# A minibinder against the W42 surface of a Mesorhizobium HNH protein

The surface covered by this binder was mostly helical, with exposed leucine, tryptophan and histidine side chains lying among arginines and a short loop at one edge. It belonged to an HNH domain-containing protein from an unclassified Mesorhizobium, and the sequence used may be a single domain.

Target: MVTSYNLSEEQFRAITKLGADASGREGERSEEEGARRLRLHWAIERKPQLVAAFKASLTSFACTVCGFDFERTYKERGIGFIECHHTKPVAEIRPGEKTRLSDLRAVSSNCHQMLHRKPMLMVEELRDVVEGK

Starting 72-residue binder: NDEFNMALAERIAEELKDEFADDLKAALANGNYGRYKRILDPLYDAVEARLGPGYEALDEVFDFVADEMLKQ

Structure prediction before any mutation:
Amino acid sequence: MVTSYNLSEEQFRAITKLGADASGREGERSEEEGARRLRLHWAIERKPQLVAAFKASLTSFACTVCGFDFERTYKERGIGFIECHHTKPVAEIRPGEKTRLSDLRAVSSNCHQMLHRKPMLMVEELRDVVEGK
Amino acid sequence: NDEFNMALAERIAEELKDEFADDLKAALANGNYGRYKRILDPLYDAVEARLGPGYEALDEVFDFVADEMLKQ
């Protein structure tokens, strides 16, 4: 079963309006378009209702890249803590697309930062790095 | 009224640019997109603080402000 979440109407309108302005001219606007896609990606990962539903679906709070478990290390202070990573590449995010829970992965804060260094990696690619492959 | 207000959004962007704009530009220029996304958290909070709790157009104002941070 796939659960989908949409951007708010206000977020969608703002992104669509800015995207329409940029889409009238390709090329020189690629850096600004990239920044807007990063904001969209960030907004999805922090949306409270989506994050709550995602965490409720988890059977493990260990990082899917490196296995770090906040509860195992930090005990009570780490209970329920994990970051939510949207696995669709930033360049492929489009306004109006639904976000499925299957698009999200649980990652440690360290791995989440590493996923977003240029050049950005998929979860499986970063896992290969961690494993020495 | 909590609708998007251009004059308010422009004022907020001007008030915040000295604090956030250089760091956001540097993160993008250096390809440190994780840092860019983490700077967005306190920027969002700062916009929310200026608009007040429960401002319905918060995300629209934030998105406008974030774009303004990248302009020269």

All structures and effects here were computed, not measured, and real binding may differ. Each design was made from the best one so far, called the template, and compared with it. Replacements always refer to binder residues.

## The rim by R46 and the loop by K118

The first design combined D41W, D59S and E60R, and was expected to hurt. In the binder's second helix, D41 had hydrogen-bonded to target W42 and formed a salt bridge with target R46; tryptophan only rested against them. In the third helix, S59 scarcely reached target Q11, which the aspartate had touched, while R60 exchanged a contact with target A14 for a salt bridge to E10. Some new contacts appeared at target A35, but hydrogen bonds to target H41, H116 and K118 disappeared. Losing the acid at position 41 may have mattered, though the replacements could not be separated.

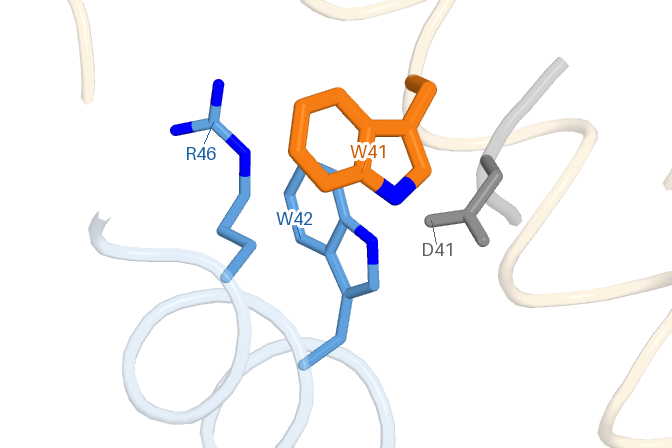
D41W beside target W42 and R46, with the old side chain in gray, the new one in orange and target residues in blue. In every panel, a dashed line is a polar contact in that particular model; the discussion ignores those that don't recur across predictions.

G31S, made alone in the loop before the second helix, was expected to help and became the template. Glycine had made a backbone hydrogen bond with target K118, whereas serine had no lasting contact. The binder shifted: its Y33 left target K118 and M120 and lost a backbone bond to H116, instead hydrogen-bonding to E45 and touching H112. Binder L28 also reached target A35. Any benefit presumably came from this repositioning rather than from a contact made by serine.

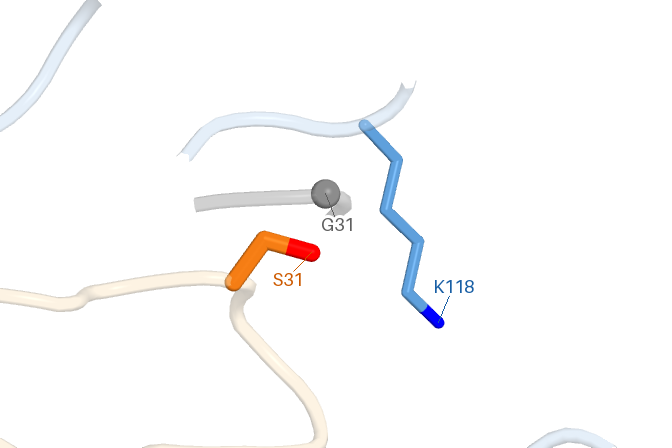
G31S near target K118.

## The patch between L38, W42 and H116

Next came A7E, S31G and K37F, which together were expected to help and were all carried forward. In the previous template, binder K37 had lain against target W42 and formed a salt bridge with E83. Phenylalanine gave up that charge pair but contacted target L38, H41, W42 and H116, with a backbone hydrogen bond to W42. A flat, nonpolar ring is a natural partner for such a cluster of leucine and aromatic side chains.

The pose moved again. The restored G31 regained its bond to target K118, and binder Y33 returned to its starting contacts. Position 7, in the first helix, stayed off the target. F37 was the most plausible source of the gain, although it was never tested alone.

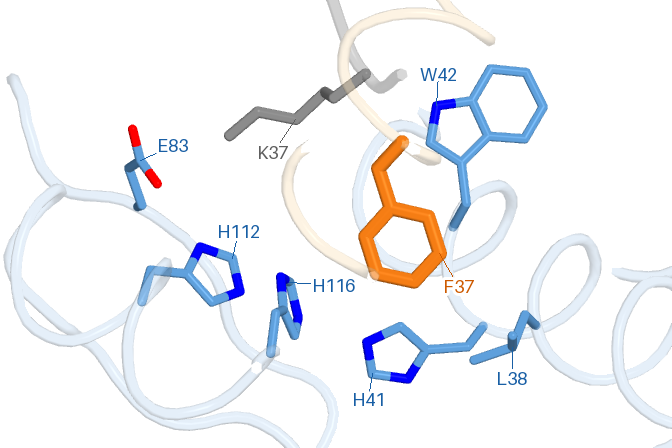
K37F with target L38, H41, W42, E83, H112 and H116.

E68Q was expected to make little difference, so the template stood. Neither the acid nor the amide at this third-helix position had a steady hold on the target.

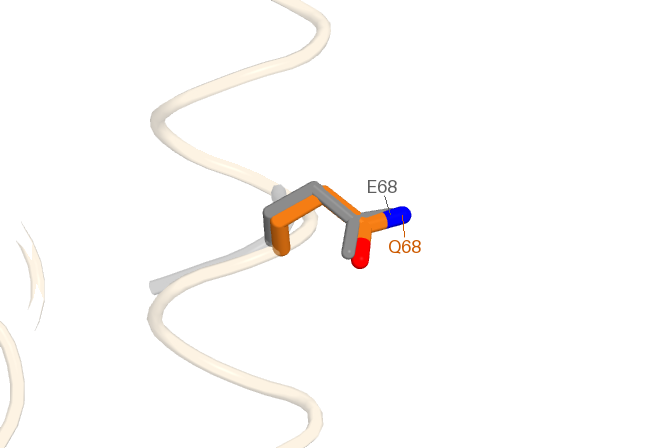
E68Q, with no target residue close enough to draw.

The combination of F37Y, D41L and D59T was expected to hurt badly. The binder could no longer be placed reliably, so its new contacts were unknown. Tyrosine added a hydroxyl to the ring nestled among target L38, H41, W42 and H116, and leucine could not reproduce D41's polar bonds to target W42 and R46. Either could have been responsible. D59 had no persistent contact in this template, making it a less likely cause.

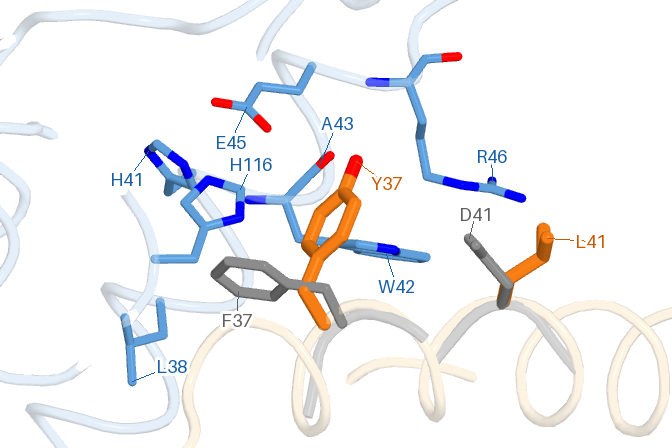
F37Y and D41L laid onto the earlier design's pose, with target L38, H41, W42, A43, E45, R46 and H116.

F37D, D63E and D67E were also expected to hurt severely, leaving no dependable model of the complex. Aspartate put a small, charged group where the phenyl ring had covered a largely nonpolar patch. In the third helix, D63 had touched target I15 and paired with R39, while D67 had paired with target R36 and R39. Glutamates kept the charge but lengthened the reach. Loss of the ring seemed the likelier problem, though a poorer fit to the arginines remained possible.

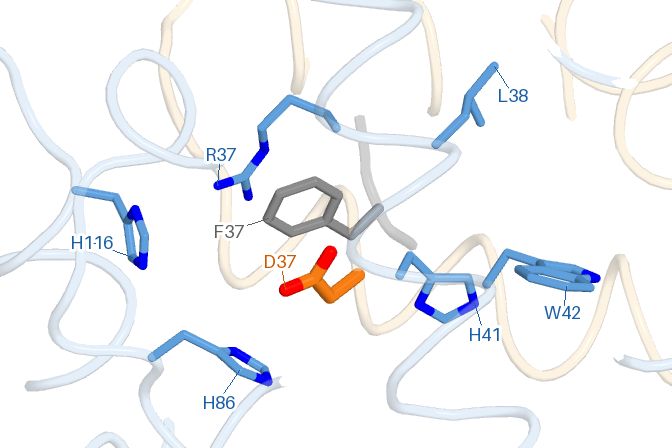
F37D with the target's R37, L38, H41, W42, H86 and H116.

## The binder's periphery

A design carrying L8R, A49E and A57G was expected neither to help nor to hurt. These positions lay in the first helix, the second helix and the following loop, respectively. None engaged the target before or after, which probably explained why added charges and a more flexible loop residue were tolerated. The template was retained.

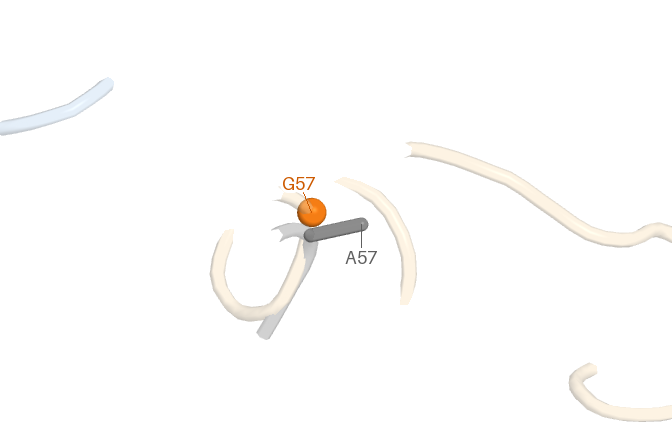
A57G, with no target residue within drawing distance.

On its own, A49E left the prediction essentially unchanged and was not adopted. The glutamate, like the alanine, found no regular partner on the target.

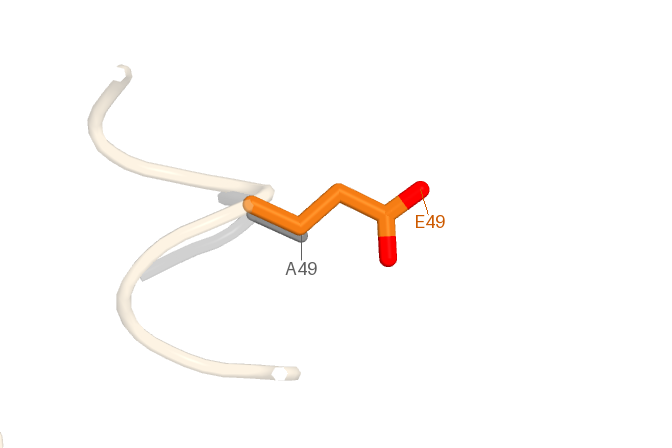
A49E, with no target residue near enough to show.

For N1Q, D2N and N5S, no appreciable effect was expected. All lay in the binder's N-terminal loop and remained clear of the target. Elsewhere, binder D59 gained a hydrogen bond to target S8 and a contact with Q11, but these brought no evident advantage, and the template stayed.

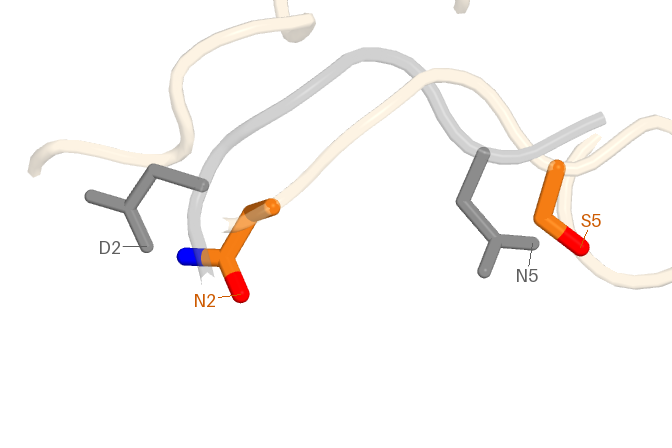
N5S and D2N, with no target residue close enough to appear.

## The flanks of the central helix and the N-terminal loop

M6P, Y36D and Y44I were together expected to hurt greatly, and the binder's position became uncertain. Binder Y36 had hydrogen-bonded to the backbone of target A35 while lying against L38 and R39; aspartate would have had neither the reach nor the surface to do the same. Further along the second helix, isoleucine replaced a ring that had leaned on target W42. M6 had no interface role, but proline could have disturbed the first helix. The damage could not be assigned to any one of them.

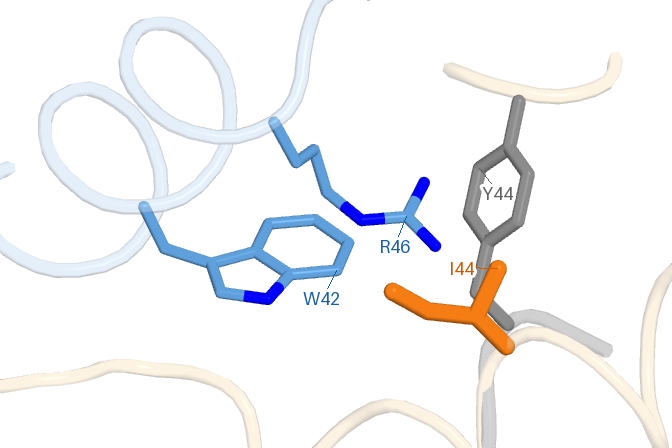
Y44I superimposed on the earlier design's pose, with target W42 and R46.

D2N alone was expected to be about neutral and was not kept. It removed a negative charge near the N-terminus, where neither side chain held on to the target.

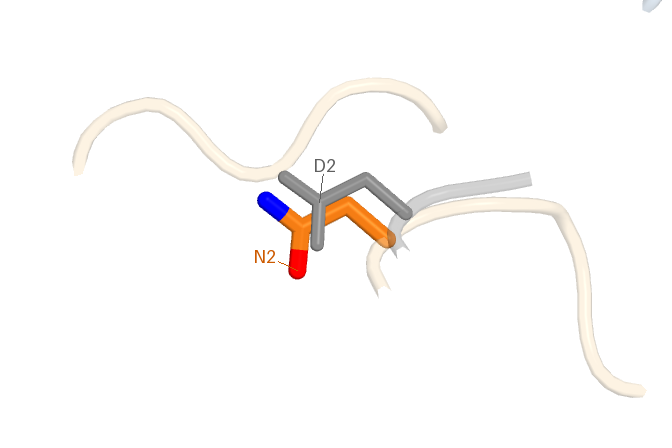
D2N, with no target residue in drawing range.

With F4Y, Y33S and D67K, the design was expected to hurt heavily, and no trustworthy arrangement of the two proteins emerged. Binder Y33 had spanned target L38, H116, K118 and M120. Serine could in principle keep its backbone bond to H116, but could not cover that surface. D67K reversed a charge that had faced target R36 and R39, probably turning attraction into repulsion. F4, in the N-terminal loop, had been off the interface, so the other replacements were the stronger suspects.

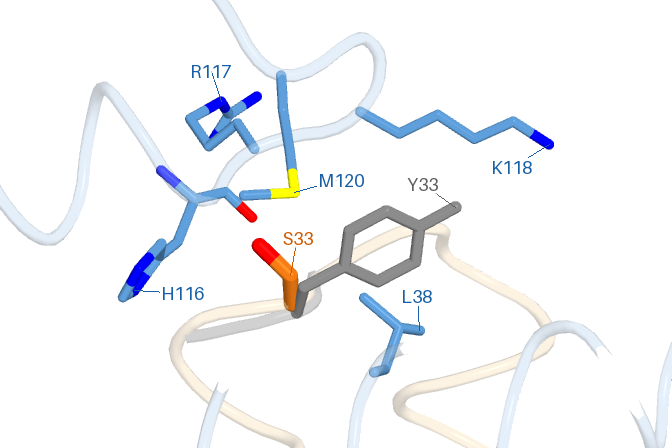
Y33S laid onto the earlier design's pose, with target L38, H116, R117, K118 and M120.

## Around R39 and W42, and back to the N-terminus

By itself, D41R was expected to hurt sharply. The aspartate's hydrogen bond to target W42 and salt bridge with R46 were both lost, and the arginine only grazed W42. A positive charge next to R46 was probably unfavorable. The earlier designs with tryptophan or leucine here had also fared worse, consistent with a need for the acid, though only this design isolated the position.

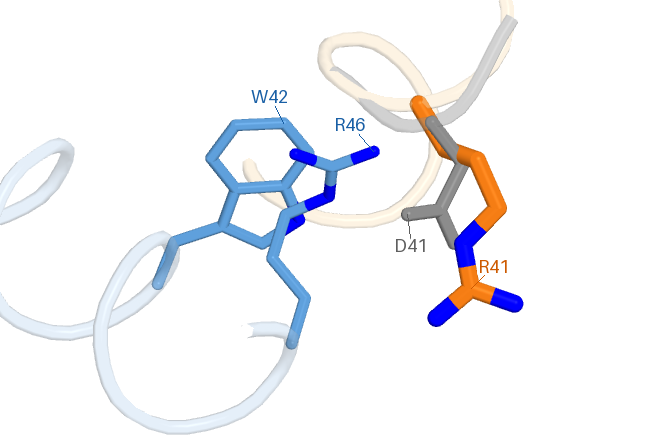
D41R next to target W42 and R46.

R38Y, Y44F and A66S formed a design that was expected to hurt a great deal, with no reliable placement on the target. Binder R38, in the second helix, had hydrogen-bonded to target Q113, a bond that a rigid tyrosine might not reproduce. Y44F kept the ring that had met target W42 but removed its hydroxyl. A66S made a small third-helix contact with target R39 more polar. The latter changes were modest, and the old contacts did not reveal which replacement was costly.

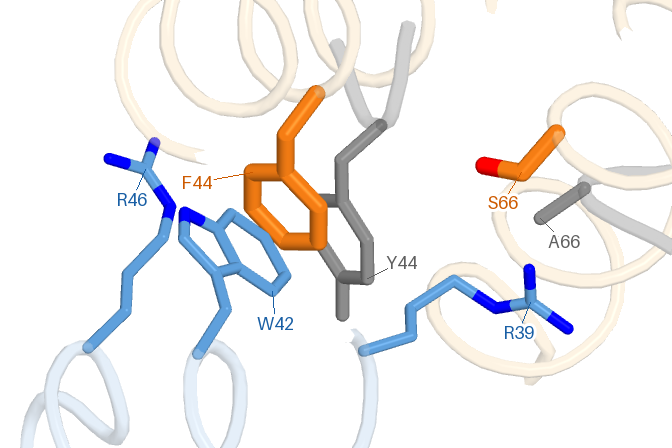
Y44F and A66S with target R39, W42 and R46.

The single replacement L40Y was expected to hurt markedly, and left the binding pose unresolved. The second-helix leucine had fitted against target R39 and W42, where it could meet the arginine's hydrocarbon stem and the tryptophan ring. Tyrosine was probably too long and rigid for that space, and also brought a polar tip.

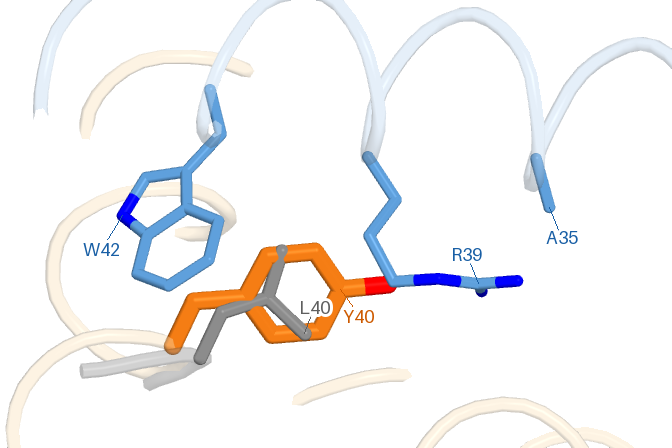
L40Y with target A35, R39 and W42.

N5S alone was expected to change little, and the template remained. Both small polar side chains stayed out of steady contact with the target.

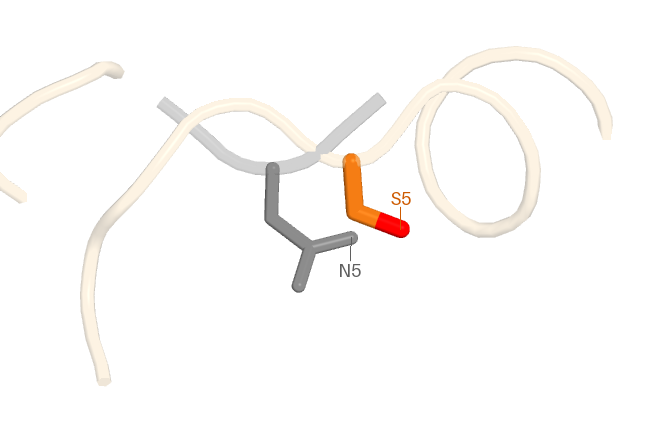
N5S, with no target residue close enough to be shown.

## The interface as a whole

The best design was the third, which differed from the start only by A7E and K37F because position 31 had returned to glycine. It was predicted to be far better than the starting binder, with a confidently modelled interface.

Final binder: NDEFNMELAERIAEELKDEFADDLKAALANGNYGRYFRILDPLYDAVEARLGPGYEALDEVFDFVADEMLKQ

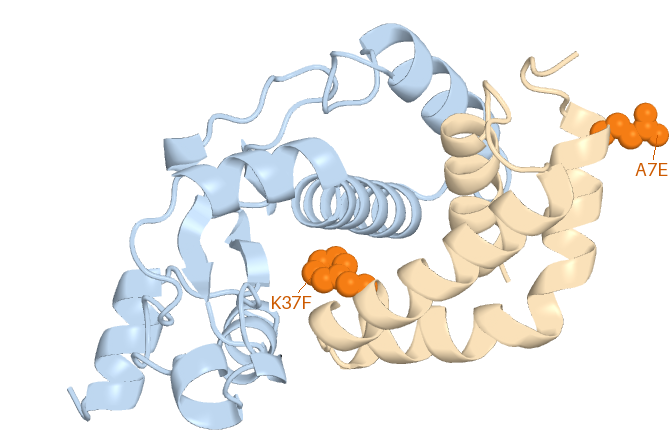
The final complex, with the target in pale blue, the binder in pale orange and side chains that differ from the start as orange spheres.

The predictions favored a binder that surrounded target W42 and L38 with nonpolar side chains. Phenylalanine at binder position 37 filled the patch between them and the histidines, leucine at 40 fitted beside target R39, and the rings of binder Y33, Y36, Y44 and F62 extended the coverage. Binder A66 and F64 added contacts with target R39 and L18.

Around that core, the predictions favored acids facing the target's arginines: binder D41 for R46, D63 for R39, and D67 for R36 and R39. Binder R38 supplied a hydrogen bond to target Q113, and G31 a backbone bond to K118, although serine there had helped in the K37 background.

The clearest things to avoid were a positive charge at binder position 41 and a bulky ring at 40. Evidence from combined replacements also argued against small polar residues at 33, 36 or 37 and against lysine at 67. Changes at the N-terminus and other positions away from the target offered little predicted gain.